A protein surface that mixes charged side chains, nonpolar patches and exposed backbone poses a problem of compensation: a binder must pay for the water it displaces from polar groups while fitting closely against the rest. Here that surface belonged to an HTH HARE-type domain-containing protein from Alphaproteobacteria, and the binder was a nanobody of 113 residues. Nothing was measured; every structure and outcome was computed.

Target sequence: MLRREERDRFEAATGFGGASGMKPAGEFHASVDYQSVRCHGREFRLGPIQAQVVRILHAAAKQGDPWQSGKAVLSQAGSRSLKMADVFKSKKDWPLLIESNGRGAYRLAGL

Starting nanobody: DVQLVESGGGLVQPGGSLRLSCAASESLSSIGSLAWYRQGPGEQRELVAVINNDGETVYADSVKGRFTISRDNAKNMVYLLMSNLRPEDTAVYYCNRLDREPWGQGTQVTVSS

The predicted pose of the binder on its target:
């Protein structure tokens, strides 16, 4: 279920109205705990560390400062790994969720 | 404003190959992730492949093993190498920044025997 208020603005989904399965491609939606995320037409079931990373990046995007240091985000999320790719390797489609600037900064893809 | 221009489409027989090109008006590093989409007759536009700044890729299940997305940062180009083409690959192909306006005109690929 998706809520309308921030569909185009990265709001966590609160579910939506009567049309089951009608989710627009390209929108970002996350459950309250960020362990269930839909992005660019793909569904992601995230572990606790992965969810915290997405939560941090989503908050940064909402404040207009979407590019964040990967090391800082991973540390804040409680990860022992220093590499974003290592944290998300269990999610093979993760490049649809998080994008890199090639110099150690990351943001939610498309945000 | 980032401009993305698709080219390289054409008519090809089943089993054939084509390489599509996407020329960017800005540095690919500053653009971020780039993707190919396609839209067949009477169908919705669908994601085909994505490549990020680190060179990591995602493919639609329908094209895995047949299509390869790549990037050339020096030329500001992203490519889609399509091999073993099938009639169902017939579509207009678009290059885009992960479903962001504006969309280009696309390039037509027609696979016909």
């Amino acid at each position: 279920m998706l809520r309308r208020e921030e569909r185009d603005r990265f709001e966590a989904a609160t579910g939506f109205g009567g049309a089951s399965g009608m989710k627009p491609a390209g929108e970002f939606h996350a459950s309250v705990d960020y362990q269930s995320v839909r992005c660019h037409g793909r569904e992601f079931r995230l572990g606790p560390i992965q969810a915290q990373v997405v939560r941090i990046l989503h908050a940064a995007a909402k404040q207009g400062d979407p590019w964040q240091s990967g090391k800082a985000v991973l540390s804040q999320a409680g990860s022992r790994s220093l590499k974003m790719a290592d944290v998300f390797k269990s999610k093979k489609d993760w490049p649809l969720l998080i994008e890199s600037n090639g110099r150690g900064a990351y943001r939610l893809a498309g945000l | 404003d980032v401009q993305l221009v698709e080219s390289g489409g054409g008519l090809v027989q089943p089993g054939g190959s084509l390489r599509l090109s996407c020329a960017a008006s800005e540095s690919l590093s500053s653009i971020g992730s780039l993707a190919w989409y396609r839209q067949g007759p009477g169908e919705q536009r669908e994601l085909v492949a994505v490549i990020n700044n680190d060179g990591e890729t995602v493919y639609a299940d329908s094209v895995k093993g047949r299509f390869t997305i790549s990037r050339d940062n020096a030329k500001n180009m992203v490519y889609l190498l399509m091999s073993n083409l099938r009639p169902e690959d017939t579509a207009v192909y678009y290059c885009n920044r992960l479903d962001r306006e504006p969309w280009g005109q696309g390039t037509q690929v027609t696979v016909s025997s």

Residues are numbered sequentially along each chain, without an antibody numbering scheme. Replacements always refer to the binder, and each variant was built on the running best and compared with it.

For the first variant, D54F, the predicted outcome was a loss of affinity. An aromatic ring replaced a carboxylate in CDR2, but neither this variant nor the starting design could be placed reliably on the target, so contacts could not explain the loss. The starting design was kept.

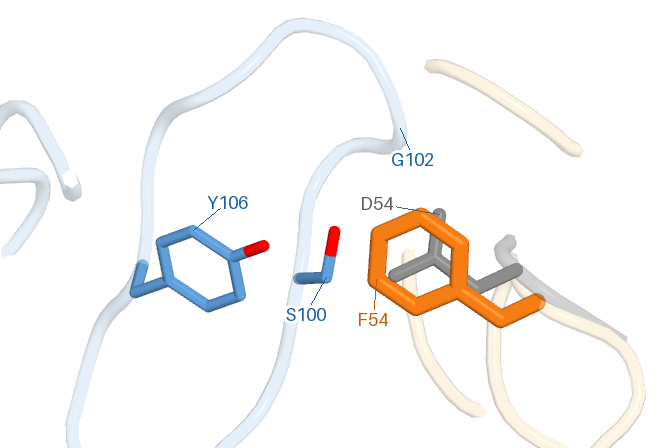
D54F near target Ser100, Gly102 and Tyr106, with the old side chain gray, the new one orange and target residues blue. Throughout, dashed lines are the polar contacts of just the one model drawn; the discussion ignores those that don't recur across predictions.

Incorporating S33N/D99T was predicted to boost affinity. A well-defined pose now emerged. In CDR1, Asn33 hydrogen-bonded to the backbone of target Pro95 and Ile98 and packed against target Glu99; in CDR3, Thr99 grazed target Lys23, His40 and Gly110. An amide reaches farther than a serine hydroxyl and suits exposed backbone, although the gain could not be assigned to either replacement alone. This variant became the running best.

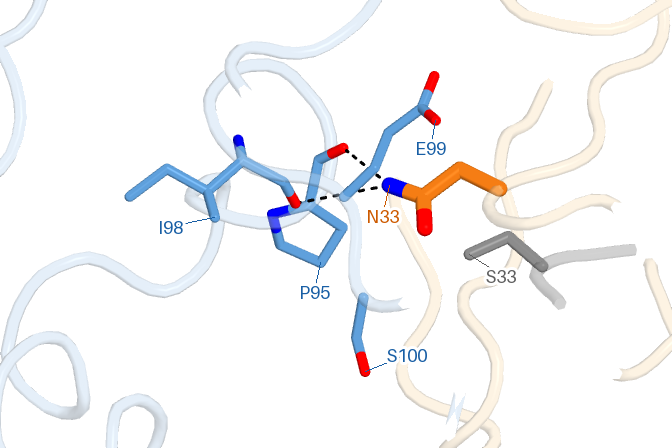
S33N beside target Pro95, Ile98, Glu99 and Ser100.

N52F/L98V made the modelled binder stick far less tightly. Binder Asn52 in CDR2 had rested on target Pro95, and binder Leu98 in CDR3 on target Ala109. With a bulky ring at the first position and a shorter side chain at the second, no reliable pose remained.

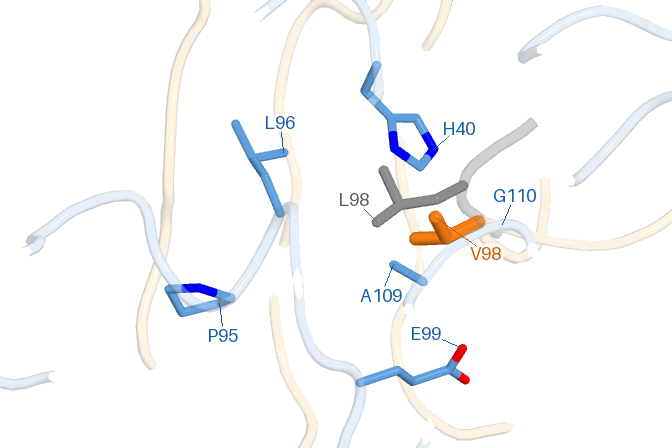
L98V near target His40, Leu96 and Ala109.

Following L98N/R100Y, predicted affinity decreased sharply, and the pose was again uncertain. The variant put a polar amide where leucine had met target Ala109. It also removed binder Arg100, which had formed a salt bridge with target Glu99 while lying near the like-charged target Arg107. Either lost interaction might have mattered.

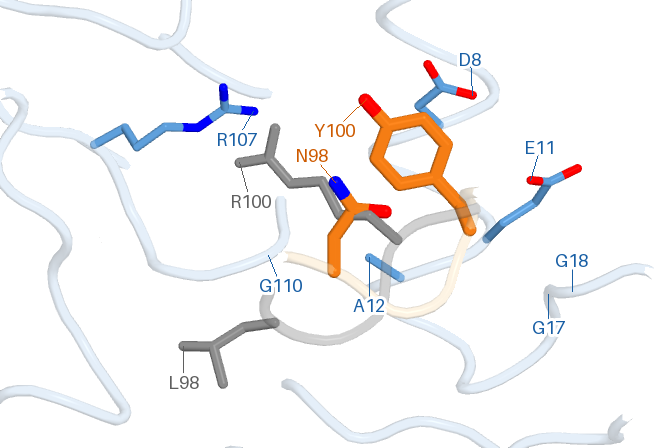
L98N/R100Y laid onto the earlier design's pose, with target Asp8, Glu11, Arg107 and Gly110.

For S29A/I31F/G32A, the computed outcome was a large loss of affinity, with no dependable pose. In CDR1, Ser29 had only brushed target Asn101 and Gly102, Gly32 had brushed target Ser100, and Ile31 had made no steady contact. Such faint contacts explained little; the added bulk may have altered the loop's shape.

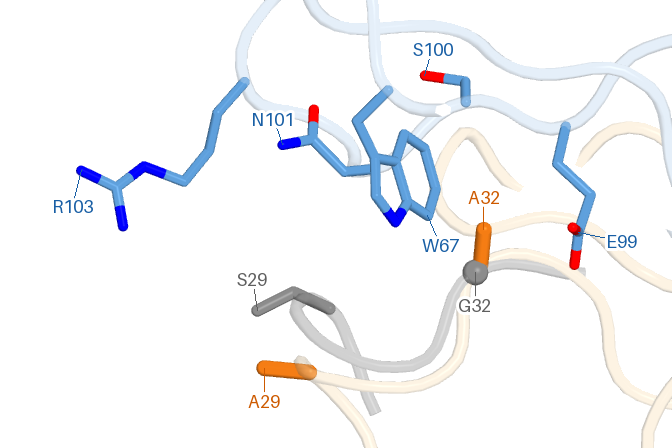
S29A and G32A near target Trp67, Ser100 and Asn101.

Introducing S29L/N52H/L98I was expected to reduce affinity greatly. The pose became uncertain once the binder residues facing target Gly102, Pro95 and Ala109 had all changed. Isoleucine is as nonpolar as leucine but branches nearer the backbone, so shape may have mattered, though the accompanying replacements obscured its role.

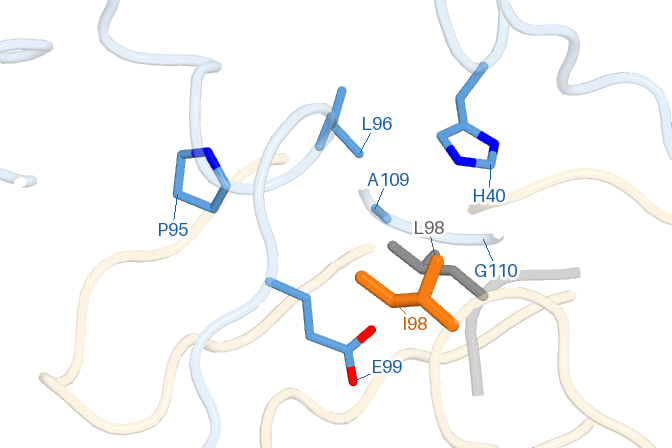
L98I near target His40, Leu96 and Ala109.

V50T/N53S left the binder with a much weaker predicted hold and no settled pose. In CDR2, Val50 had packed against target Leu96, and Asn53 had hydrogen-bonded to the backbone of target Ser100. Threonine puts a hydroxyl in place of a methyl group, plausibly a poor match for leucine, while serine may have been too short to keep the bond.

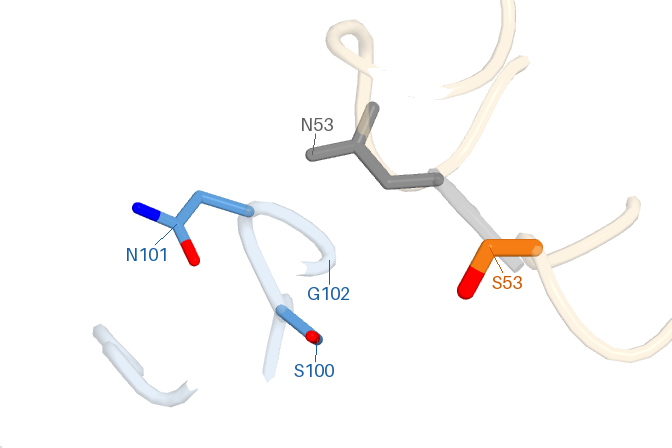
N53S beside target Ser100, Asn101 and Gly102.

After S30R/L98Y/T99E, modelled affinity fell steeply and the binder could not be placed reliably. Arginine replaced a CDR1 serine that had grazed target Arg103, inviting repulsion. Tyrosine and glutamate enlarged the CDR3 positions near target Ala109 and Gly110, where room may have been limited.

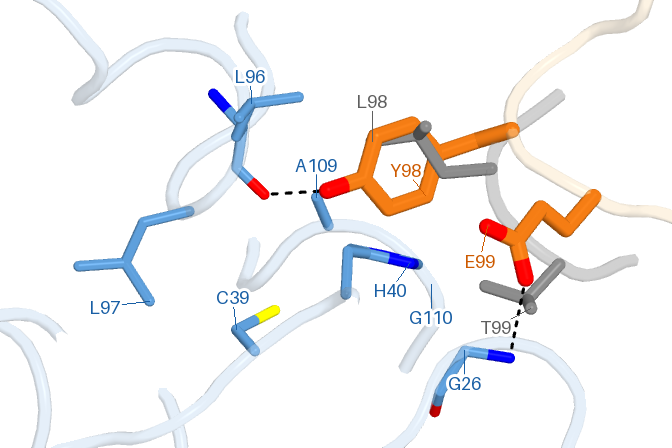
L98Y and T99E near target His40, Leu96, Ala109 and Gly110.

For S30P/D54E, the prediction was a large gain of affinity. The pose shifted, and binder Pro30 lightly touched target Trp67 and Asn101 instead of Arg103. Binder Asp54 had lacked a steady partner, whereas the longer Glu54 hydrogen-bonded to target Ser100. Binder Ser29 also gained a bond to the backbone of target Asn101, although binder Arg97 approached the like-charged target Arg107. Greater reach and a stiffer CDR1 may each have helped, and both replacements were carried forward.

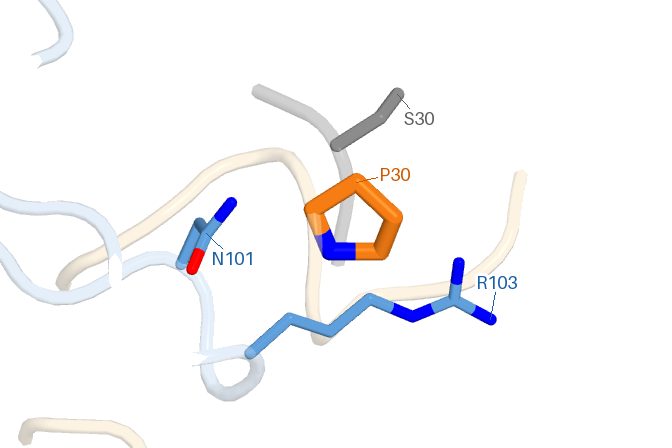
S30P near target Asn101 and Arg103.

Incorporating I31L raised predicted affinity. Like the isoleucine before it, this CDR1 leucine only skimmed target Glu99, so the effect was probably indirect. In the shifted pose, binder Asn53 gained a hydrogen bond to the side chain of target Ser100, and binder Arg100 formed its salt bridge with target Glu99, again near target Arg107. The recently acquired bonds from binder Ser29 and Glu54 disappeared, as did the packing of binder Asn53 on target Gly102. This variant became the running best.

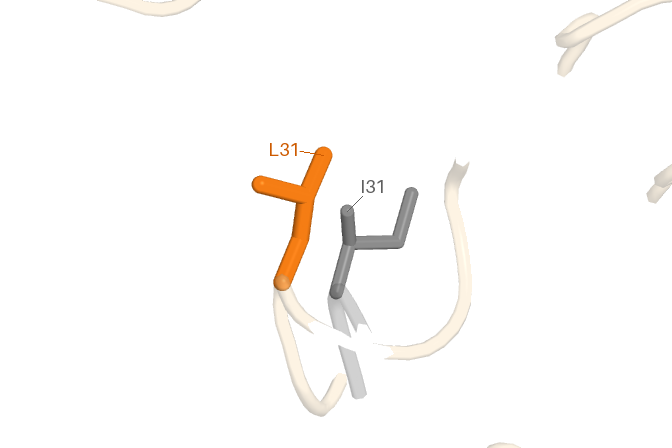
I31L, with no target residue close enough to be drawn.

With L28I/S29L, the modelled binder stuck about as tightly as before. Binder position 28 still had no steady contact. Binder Leu29 packed on target Gly102, which serine had only brushed, but binder Asn53 lost its bond to the side chain of target Ser100. These effects may have cancelled, and the running best was unchanged.

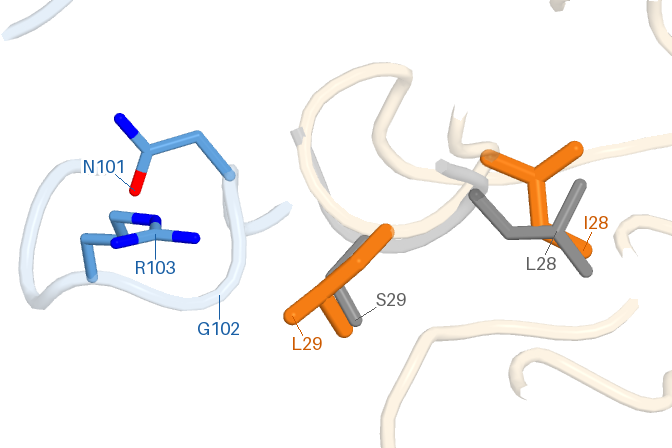
L28I/S29L near target Asn101, Gly102 and Arg103.

Following S29F/N33H, computed affinity decreased greatly. Binder Phe29 packed on target Gly102. Binder His33 kept the bond to the backbone of target Pro95 but lost those that asparagine had made with target Ile98 and Glu99. As the pose moved, binder Asn52 left target Pro95, binder Asn53 stopped bonding to target Ser100, and binder Lys64 neared the like-charged target Arg42. An imidazole ring apparently could not reproduce the amide's geometry, though the phenylalanine may have shared responsibility.

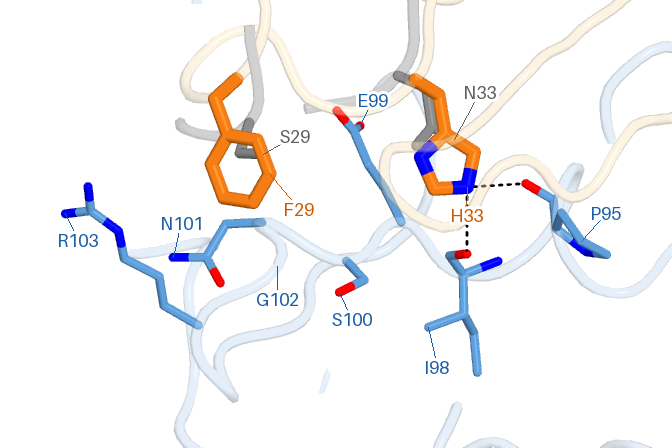
S29F/N33H beside target Pro95, Ile98, Glu99 and Gly102.

For V58H/E101R, the predicted result was a large loss of affinity. Val58 in CDR2 had packed against target Asp93, Pro95 and Leu96; histidine gave up the proline contact and hydrogen-bonded to target Arg42. In CDR3, Arg101 lost glutamate's faint contact with target Gly21 and Met22. The shifted pose also separated binder Asn52 from target Pro95 and broke the backbone bond from binder Tyr59 to target Arg42. New bonds from binder Asn33 and Glu54 to target Ser100 apparently did not compensate.

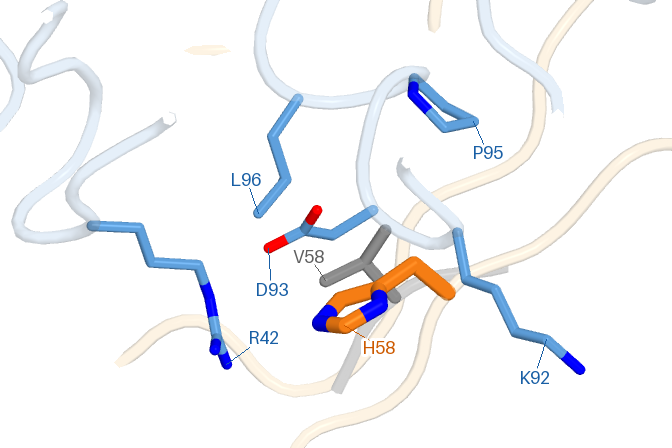
V58H among target Arg42, Asp93, Pro95 and Leu96.

Introducing N53D/Y59H was predicted to reduce affinity. In CDR2, His59 kept the bond to target Arg42, as suits an interaction made through the binder's backbone. Binder Asp53, however, lost the bonds to target Ser100 and merely grazed Gly102. Unlike an amide, a carboxylate cannot donate a hydrogen bond, which may have outweighed the new packing of binder Val50 on target Pro95 in the shifted pose.

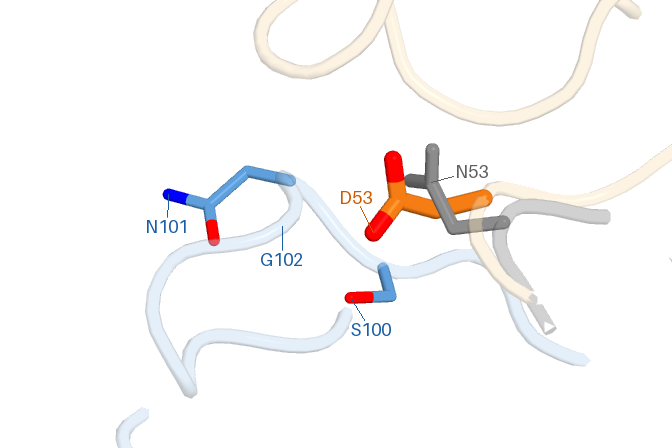
N53D beside target Ser100, Asn101 and Gly102.

E56S/L98V made the binder's predicted grip far weaker. Glu56 in CDR2 had both hydrogen-bonded to and packed against target Trp94, whereas the short serine scarcely reached it. Binder Val98 packed on target His40 in place of Ala109. Both side chains had been shortened, and either could have loosened the fit.

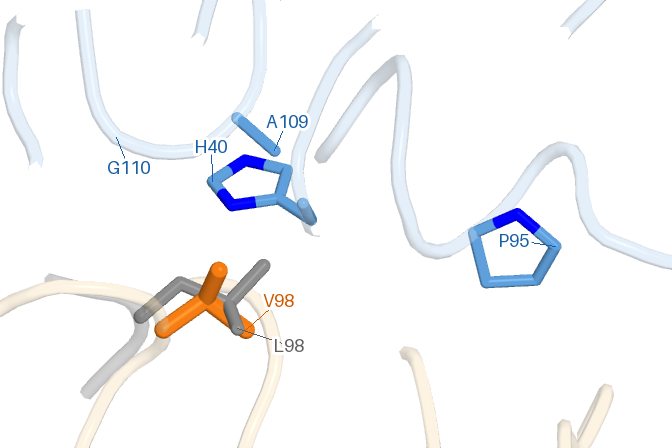
L98V near target His40, Pro95, Ala109 and Gly110.

After L28I/P30S/E56I, modelled affinity dropped sharply. Binder Ile28 made no steady contact, and binder Ser30 only brushed target Asn101 and Arg103. Binder Ile56 packed on target Trp94 and Pro95 but could not hydrogen-bond, and the pose shift cost binder Asn53 its bond to the side chain of target Ser100. Together with the serine result, this suggested that position 56 needed both length and an acceptor for the indole NH.

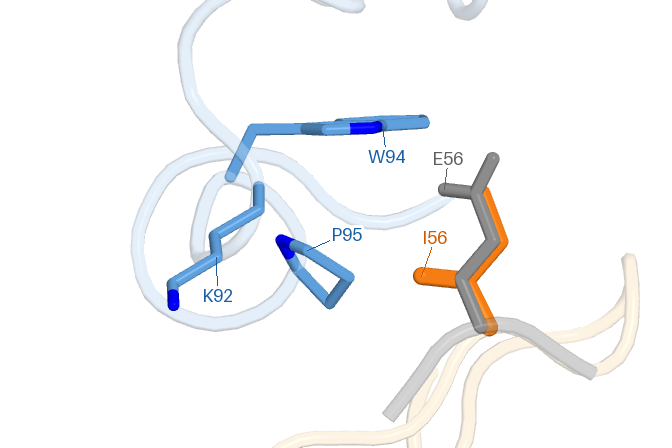
E56I beside target Lys92, Trp94 and Pro95.

For S29L/P30S/E101G, the predicted outcome was a gain of affinity. Binder Leu29 formed a backbone-to-backbone hydrogen bond with target Gly102, binder Ser30 grazed target Asn101, and binder Gly101 made no steady contact. The pose shifted so that framework Leu47 packed on target Met22 and Lys23, and binder Val58 also reached Met22. This packing may have outweighed the loss of binder Asn53's bonds to target Ser100 and binder Arg100's salt bridge. No replacement could be credited alone, but all were kept.

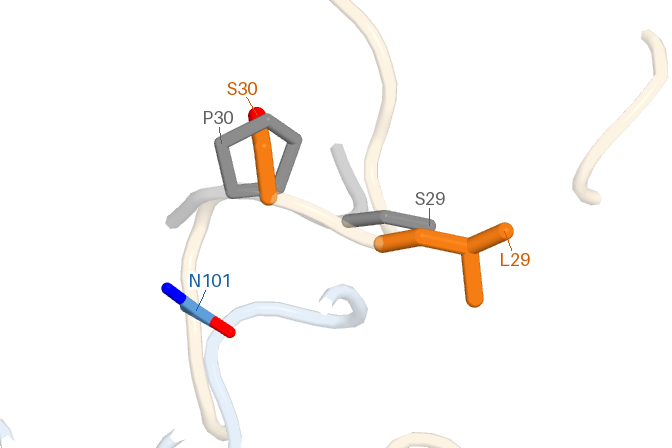
S29L and P30S near target Asn101.

That variant was the best overall, with a confidently modelled interface and much higher predicted affinity than the start. It carried S29L/I31L/S33N/D54E/D99T/E101G, position 30 having returned to serine.

Final nanobody: DVQLVESGGGLVQPGGSLRLSCAASESLLSLGNLAWYRQGPGEQRELVAVINNEGETVYADSVKGRFTISRDNAKNMVYLLMSNLRPEDTAVYYCNRLTRGPWGQGTQVTVSS

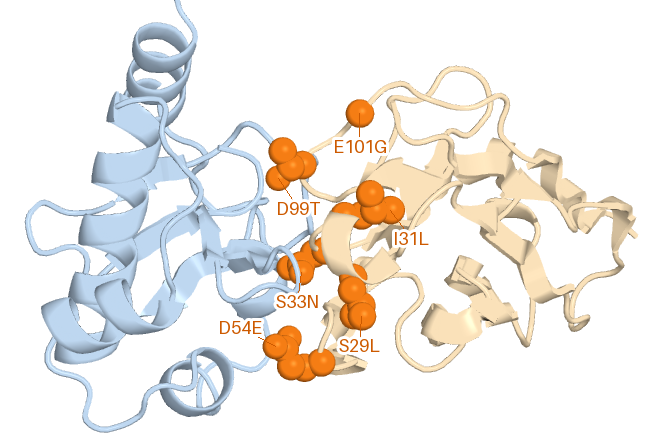
The final complex, with the target pale blue, the binder pale orange and side chains that differ from the start as orange spheres.

For this target, the predictions favor compact nonpolar side chains around its Met22, Pro95, Leu96 and Ala109, supplied by binder Leu47, Val50, Val58 and Leu98, with Asn52 also resting on the proline. They favor well-placed polar groups alongside: an amide at binder position 33 for the backbone of target Pro95 and Ile98, glutamate at 56 for target Trp94, and threonine at 99 for target Glu99 and Gly110. Binder Asp61 and the backbone of Tyr59 engage target Arg42, while the backbone of binder Leu29 meets target Gly102. Leucine is preferred to isoleucine at binder position 31, probably for indirect reasons.

The predictions argue against rings at binder positions 33, 52 and 58, against removing the acceptor at 56, and against replacing Leu98 or Asn53, although these changes were only tried in combination. Individual bonds to target Ser100 and the salt bridge to target Glu99 appeared negotiable, so they are best judged by the fit of the whole interface.